# Designing a minibinder against a ferredoxin from Actinomycetes

Target sequence: MAYVVTDACVDILDQSCVEECPVDCIYQGDRMMYIHPDECVDCGKCMTVCPSDAIHWEHKIPVDLAPFATAAVEFFEEHEDAAGGASSRGPVGVDHPLLRERRGTGED

Starting binder, 79 residues: GKSMRERMAEILRGFDSPESREFLRRAEAAGEDMDALEDLMIDVLIFLKRNPRLRAIHKAMAELNYDFLQEYMRVKAAQ

The predicted pose of the binder on its target:
């Protein structure tokens, strides 16, 4: 159970959410931020400060955005070293494949 | 209706431990100080997340917290 960053964050990367996270569990990909679902304590501070309104609580996420909750789980399964604190780990530098669908085929 | 402090206390009484008794003491000491109550909420959520046998209590506290944040954001948007 966690808060989830969605596609409204893509290419904006404001990162106000990072400053408010009490457990430092918000990791940087390439175009989007990712909240570690095992480290998140469900405090919601990140949601309140996100200027793009990109962050939703998993239990309240609109159904059309639910794939981003799955993407977060898969992201951290793929990048197991992205753990133990985002500031000490640093940026992962890549995104979940779900973001390729947002680019459309014309960008390849 | 019930204050955030009273609703937090009701949830904290759902488990009896040295930790819940200390959290209840902190809630009483905070009174109506919303900054102190918000700090307490963070500490409570961290503790509950780290205790899988308390998952139902964690969910209840996180739901209370979500309702509070939604009201905060609703008031902010109306200004």
């Amino acid at each position: 159970m966690a808060y989830v960053v969605t596609d409204a964050c893509v290419d904006i990367l404001d990162q106000s959410c990072v400053e408010e996270c009490p457990v430092d569990c918000i990791y940087q990909g390439d175009r989007m931020m990712y909240i570690h679902p095992d480290e998140c304590v469900d405090c919601g501070k990140c949601m309140t400060v996100c200027p793009s309104d990109a962050i939703h609580w998993e239990h309240k996420i609109p159904v059309d955005l639910a794939p981003f909750a799955t993407a977060a789980v898969e992201f951290f399964e793929e990048h197991e070293d992205a753990a133990g604190g985002a500031s000490s780990r640093g940026p992962v530098g890549v995104d979940h494949p779900l973001l390729r669908e947002r680019r459309g085929t014309g960008e390849d | 209706g019930k204050s955030m402090r009273e609703r937090m206390a009701e949830i904290l009484r759902g488990f009896d431990s040295p930790e819940s008794r200390e959290f209840l003491r902190r809630a009483e000491a905070a009174g109506e100080d919303m900054d102190a109550l918000e700090d307490l909420m963070i500490d409570v959520l961290i503790f509950l997340k780290r205790n899988p046998r308390l998952r139902a209590i964690h969910k209840a506290m996180a739901e209370l917290n979500y309702d509070f944040l939604q009201e905060y954001m609703r008031v902010k948007a109306a200004q």

The target is a ferredoxin, a small iron-sulfur electron carrier. The site centers on its loop from P37 to G44 and the helical residues K45, M47 and T48, bordered by M1, Y3, P22, V23, W57 and K60. The binder meets it with its third and fourth helices.

All structures and outcomes here are computed predictions, with nothing measured in a lab. Each trial changes two binder residues in the best design so far, and the changes carry forward only if the variant ranks better.

## Trial 1: N65->M + Y66->R

In the binder's fourth helix, N65 hydrogen-bonds to the backbone of target C43, and Y66 lies against target M47, W57 and K60. Would these changes likely compromise the binder's hold?

Result: Unlikely; the predicted hold stays about the same. The methionine touches C43 without the hydrogen bond, and the arginine keeps only W57. Contacts gained elsewhere, with target K45 and H59, may compensate.

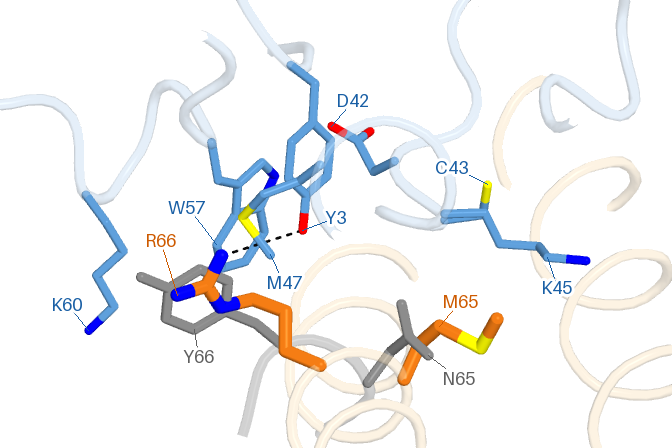
Y66->R and N65->M near target C43, M47, W57 and K60, with old side chains gray, new ones orange and target residues blue. Each close-up shows one of several predicted models, with close polar atoms joined by dashes; the text follows the consensus of the predictions, so the two can differ.

## Trial 2: A62->D + M73->W

Binder A62 rests against target W57, and M73, farther along the fourth helix, meets target M47 and T48. Should this variant bind worse than the best design so far?

Result: Yes, it is predicted to bind far worse. The aspartate sits close to target D42, and the tryptophan loses M47. Repulsion between the two acids is a plausible cause, though the bulky tryptophan may contribute.

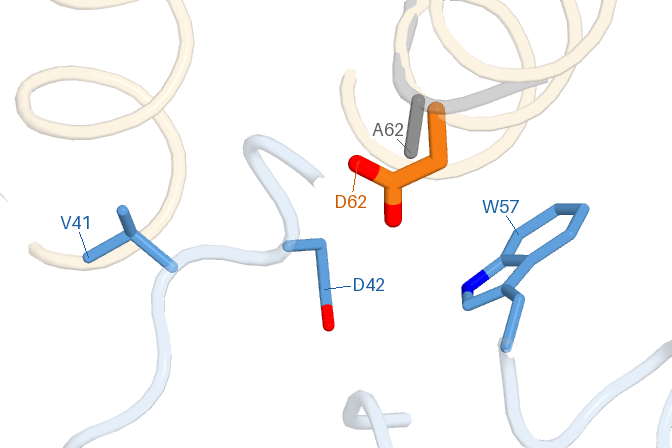
A62->D with target V41, D42 and W57.

## Trial 3: I42->W + E63->F

Binder I42, in the third helix, touches target P22 and C43, while E63 touches target W57. Would two aromatic replacements hurt how the binder sticks?

Result: Yes, they are predicted to hurt. The tryptophan trades P22 for target K45, and the phenylalanine adds target H59. Binder K49 and H58 both lose hydrogen bonds, suggesting that the added bulk shifts the helices.

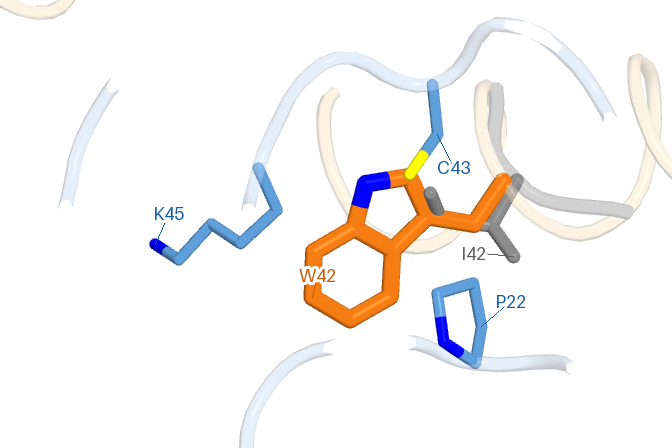
I42->W with target P22, C43 and K45.

## Trial 4: E38->N + I46->L

In the third helix, binder E38 only grazes target K45, and I46 lies against target V23 and V41. Would you expect these changes to help the binder engage?

Result: No, predicted engagement is about the same. The asparagine still just brushes K45, and the leucine keeps V41 but loses V23. New contacts from binder A62 and N65 to target D42 may offset that loss.

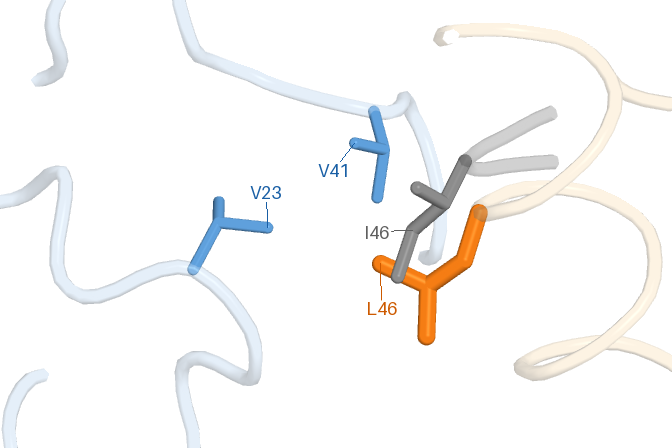
I46->L with target V23 and V41.

## Trial 5: E38->K + A62->D

Binder E38 is at the fringe of target K45, and A62 sits against target W57. Is this pair likely to weaken the hold?

Result: Yes, the predicted hold is far weaker. Each new residue lands near a like charge, the lysine by K45 and the aspartate by target D42. A62->D has now appeared in two large setbacks, which casts suspicion on it, although it is never tested alone.

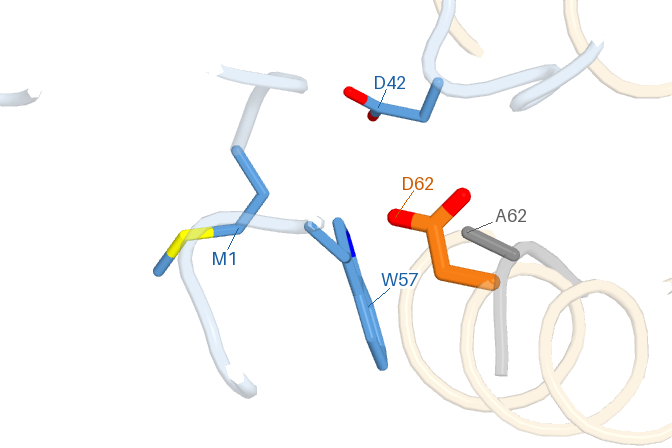
A62->D with target M1, D42 and W57.

## Trial 6: K59->Y + Q70->D

In the fourth helix, binder K59 touches target M1, and Q70 makes glancing contact with target M47. Should this variant bind less well?

Result: No, predicted binding is about the same. The tyrosine spreads across target M1, W57 and H59, while the aspartate has no lasting partner. Extra contact at this edge seems to bring little.

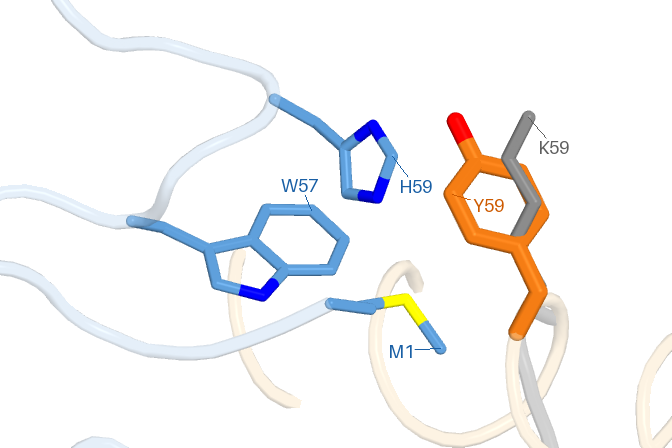
K59->Y with target M1, W57 and H59.

## Trial 7: K59->R + E63->V

Binder K59 and E63, a helical turn apart, touch target M1 and W57 respectively. Would these replacements hurt how the binder sticks?

Result: No, the prediction shows no real effect. The arginine keeps the positive charge and the M1 contact, and the valine still meets W57. That contact apparently does not need an acid.

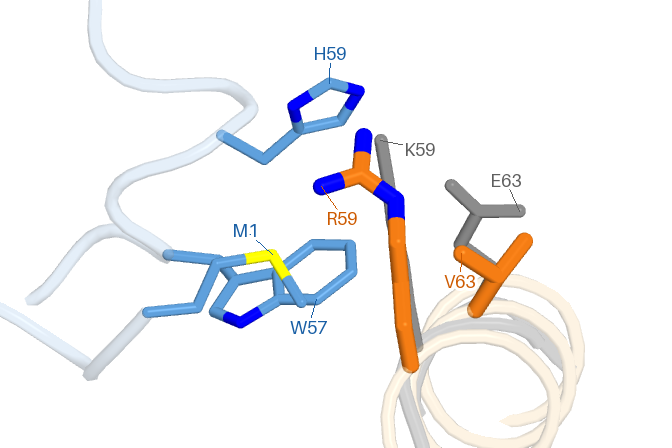
K59->R and E63->V with target M1, W57 and H59.

## Trial 8: K49->W + Y66->L

Binder K49, in the third helix, hydrogen-bonds to the backbone of target M1, P37 and C40 and touches V41. Binder Y66 covers target M47, W57 and K60. Would you expect these changes to help?

Result: No, they are predicted to hinder engagement. The tryptophan keeps V41 but swaps the lysine's bonds for a bond to target D38's backbone, and the leucine loses M47. Binder I42, L45 and H58 also lose interactions, so the large ring may be displacing its neighbors.

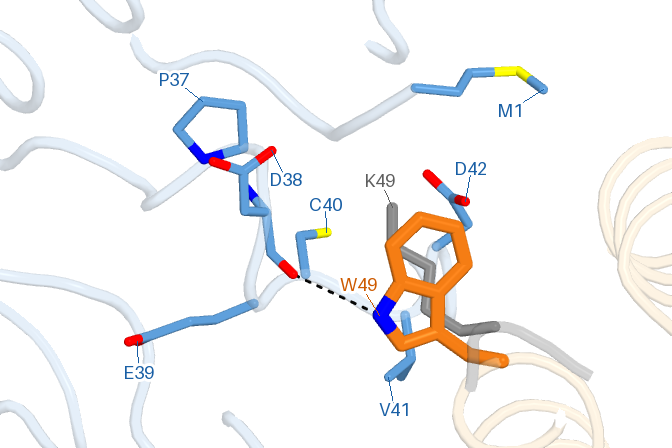
K49->W with target M1 and the loop from P37 to D42.

## Trial 9: L45->V + K49->A

Binder L45 lies against target V41 and C43, a turn away from K49 and its bonds to the target backbone. Would shortening both side chains compromise the hold?

Result: Unlikely; the modelled hold barely changes. The valine keeps C43 and the alanine keeps V41. The lysine's hydrogen bonds appear dispensable, which points toward bulk or the change at binder position 66 as the trouble in trial 8.

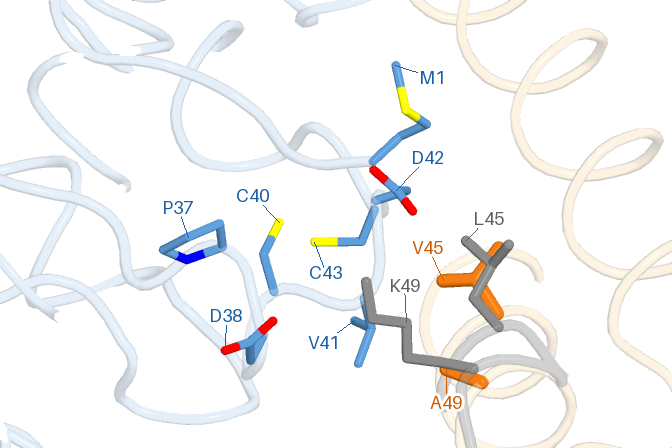
K49->A and L45->V with target C40, V41, D42 and C43.

## Trial 10: H58->Y + N65->Y

Binder H58 hydrogen-bonds to target D42 and the backbone of V41, and N65 to the backbone of target C43. Should tyrosines at both positions bind worse than the best design so far?

Result: Yes, far worse in the prediction. The tyrosines preserve those hydrogen bonds, but binder L45 loses target V41 and C43. The larger rings may crowd the loop, though the contacts do not fully explain so large a drop.

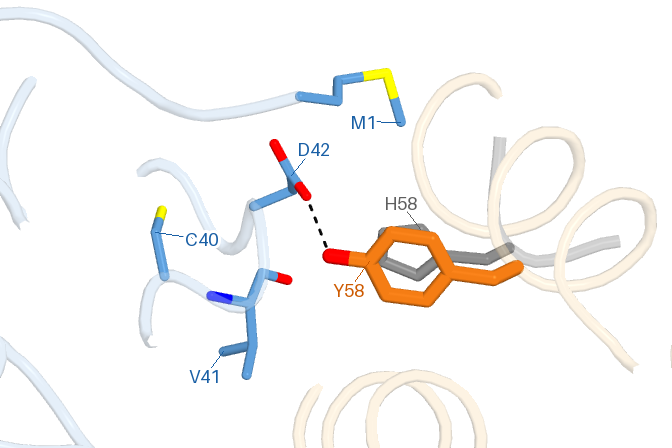
H58->Y with target M1, C40, V41 and D42.

## Trial 11: K2->P + I42->T

Binder K2 is in a loop with no lasting target contact, while I42 touches target P22 and C43. Would these changes hurt how the binder sticks?

Result: No, they are predicted to help, and this becomes the best design so far. The threonine keeps P22 and meets target K45 in place of C43, and binder N65 gains a bond to target D42's backbone. A smaller, polar side chain may suit the spot beside K45. The proline stays off the target, but an indirect contribution cannot be excluded.

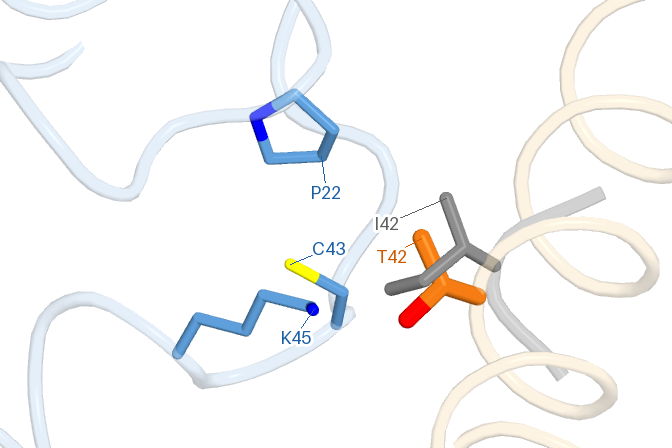
I42->T with target P22, C43 and K45.

## Trial 12: I46->L + L69->I

With P2 and T42 in place, binder I46 touches target P22, V23 and V41, and L69 touches target G44, M47 and T48. Would you expect swapping these isomers to help?

Result: No, engagement is predicted to suffer. The new isoleucine keeps the same partners, but the new leucine retains only V41. A salt bridge between binder E38 and target K45 also disappears. Since I46->L was tolerated in trial 4, the cost may depend on its surroundings or come from position 69.

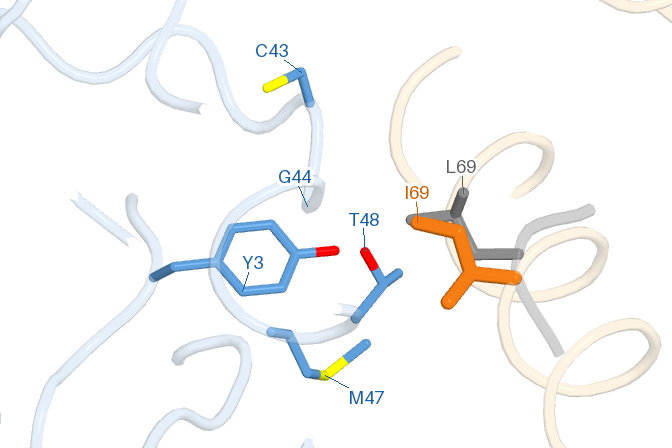
L69->I with target G44, M47 and T48.

## Trial 13: I46->P + E63->Q

Binder I46 faces the nonpolar patch of target P22, V23 and V41, and E63 borders target W57. Would these changes likely compromise the hold?

Result: Yes, the predicted hold is far worse, and the binder can no longer be placed reliably, so its contacts are unknown. Proline lacks the backbone NH that a helix relies on, making a disrupted third helix the likelier explanation.

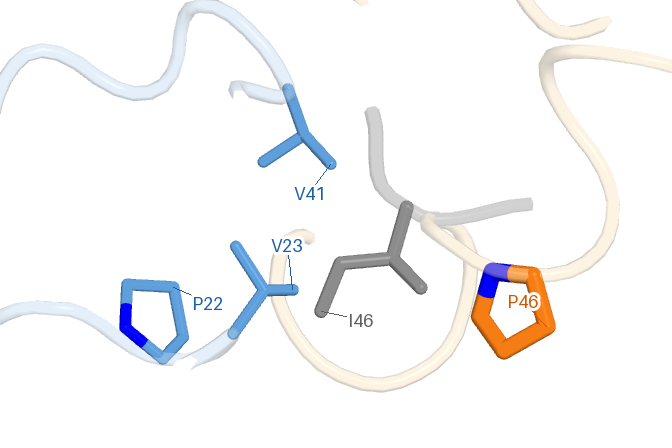
I46->P, laid onto the earlier design's pose, with target P22, V23 and V41.

## Trial 14: L45->F + K49->L

Binder L45 now touches only target C43, while K49 bonds to the backbone of target C40 and touches V41. Should this variant bind less well?

Result: Yes, it is predicted to bind worse. The phenylalanine spans target V41, D42 and C43, and the leucine keeps V41 without the hydrogen bond. Binder I46 loses target V23 and H58 loses its close fit against D42, hinting that the ring gains contact at its neighbors' expense.

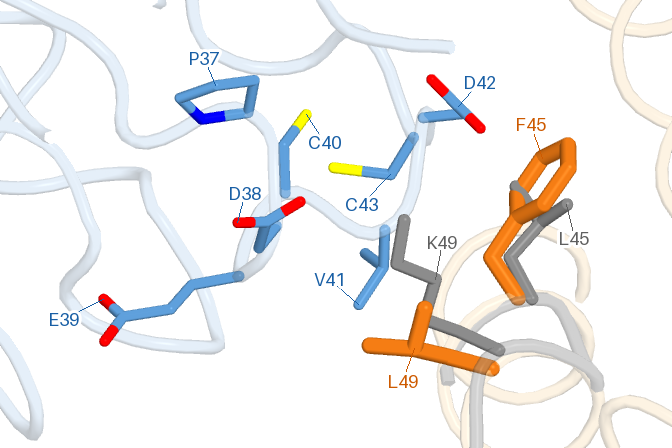
K49->L and L45->F with the target loop from P37 to C43.

## Trial 15: L45->Y + I46->L

Binder L45 sits against target C43, and the adjacent I46 against target P22, V23 and V41. Would this pair hurt how the binder sticks?

Result: Yes, it is predicted to hurt a great deal. The tyrosine reaches V41 as well as C43, but the leucine keeps only P22, and binder H58 again loses its fit against target D42. Both variants with a ring at binder position 45 fare poorly, consistent with limited room there.

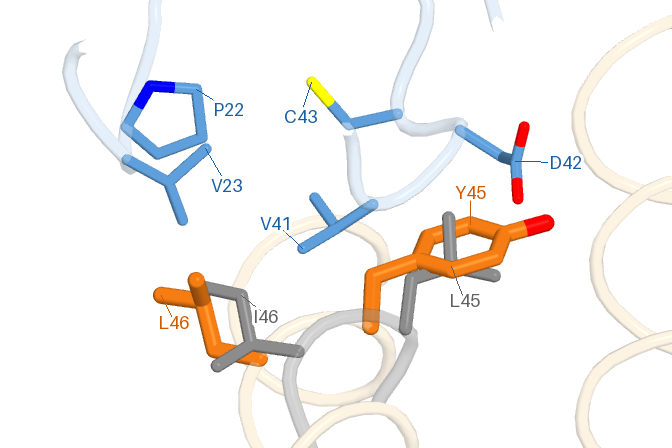
L45->Y and I46->L with target P22, V23, V41 and C43.

## Trial 16: K49->E + K59->N

Binder K49 meets target C40 and V41, and K59 touches target M1. Would you expect replacing both lysines to help the binder engage?

Result: No, predicted engagement seems unaffected. The glutamate keeps V41 despite lying near the like charge of target D42, and the asparagine has no stable contact. Neither positive charge looks essential, and a flexible acid at position 49 may have room to ease the repulsion.

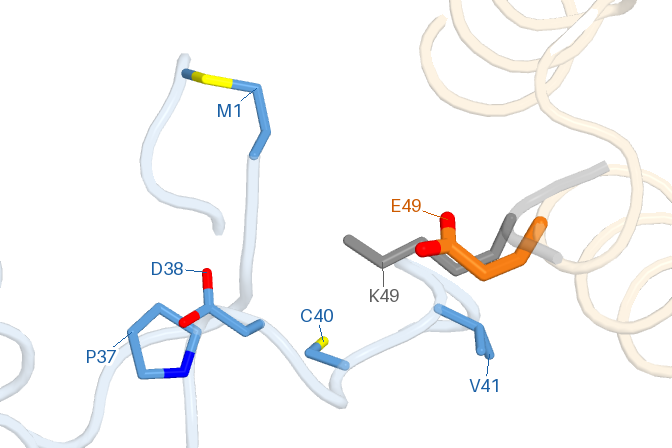
K49->E with target P37, D38, C40 and V41.

## Trial 17: A62->F + L69->F

Binder A62 lies against target W57, and L69 against target G44, M47 and T48. Would two phenylalanines likely weaken the hold?

Result: Yes, the modelled hold is far weaker. F62 adds target M1 and D42, while F69 adds target C43 and K45 but loses M47. Binder H58, K59 and E63 all lose contacts, as though the rings prop the fourth helix away from the target.

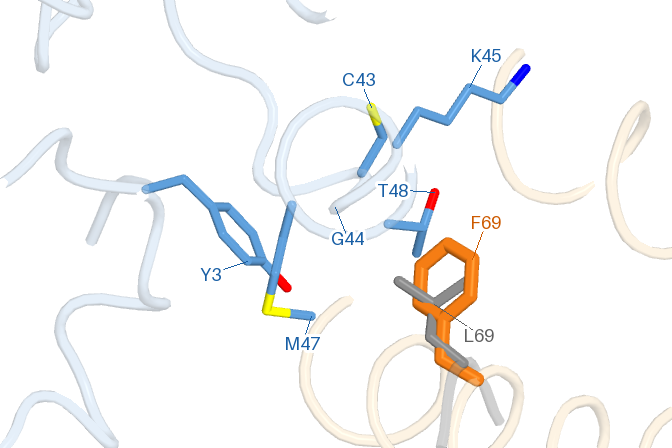
L69->F with target C43, G44, K45, M47 and T48.

## Trial 18: S20->R + E38->L

Binder S20, in the second helix, has no lasting target contact, and E38 forms a salt bridge with target K45. Should this variant bind worse than the best design so far?

Result: No, it is predicted to bind better, and both changes carry forward. The leucine rests against K45, perhaps along the nonpolar part of that lysine. Binder T42 gains target C43 and M73 gains target M47, though L69 loses target T48. The arginine stays off the target, and its share of the gain is unknown.

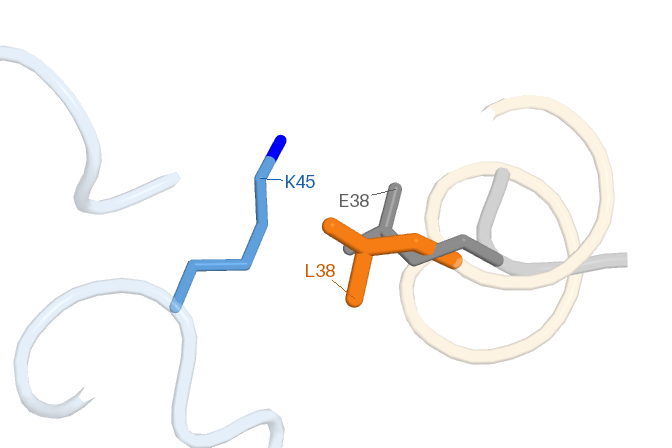
E38->L with target K45.

## Trial 19: A56->P + K59->E

In this design, neither A56 nor K59 of the binder's fourth helix keeps steady contact with the target. Would these changes hurt how the binder sticks?

Result: No, no real effect is predicted, and they are not kept. The proline stays clear of the target, the glutamate grazes target M1, and binder E63 gains a hydrogen bond to target H59. Both positions probably lie too far toward the edge to matter much.

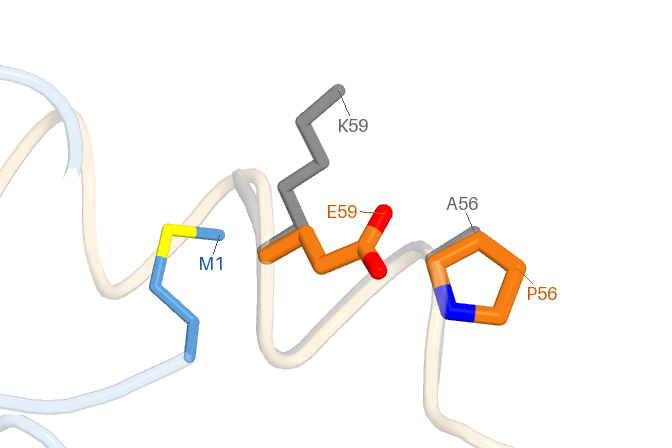
K59->E and A56->P with target M1.

## The final design

The best design overall comes from trial 18 and carries K2->P + S20->R + E38->L + I42->T. It ranks better than the start, and its interface is predicted with confidence.

Final sequence: GPSMRERMAEILRGFDSPERREFLRRAEAAGEDMDALLDLMTDVLIFLKRNPRLRAIHKAMAELNYDFLQEYMRVKAAQ

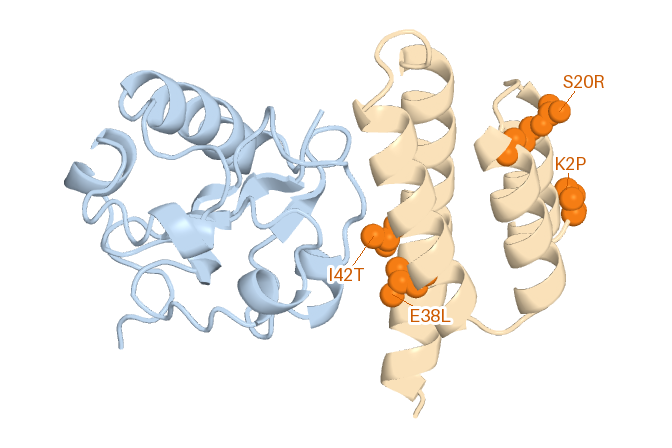
The final complex, with the target pale blue, the binder pale orange and side chains that differ from the start as orange spheres.

## What does this target want from a binder?

The predictions favor two helices fitted closely around the target's C40 to G44 loop. Because every change comes paired with another, preferences at single positions are inferences.

On the binder's third helix, they favor leucine at 38 and a small threonine at 42 beside target K45, with binder D39 supplying a salt bridge to that lysine. Position 45 suits a modest aliphatic side chain against target C43, and isoleucine at 46 best covers target P22, V23 and V41.

On the fourth helix, they favor keeping H58 and N65, which hydrogen-bond to the target loop's backbone, and a small alanine at 62 against target W57. Binder Y66, L69, Y72 and M73 provide a largely nonpolar face for target W57, M47 and T48.

Binder position 59 accepts varied side chains, 63 tolerates valine, and 49 tolerates alanine or glutamate. The predictions disfavor an acid at 62 near target D42, proline at 46, and large rings introduced at 42, 45, 49, 58, 62, 65, 69 or 73. Such rings often touch more of the target while their neighbors lose contact, so a close fit is favored over added bulk.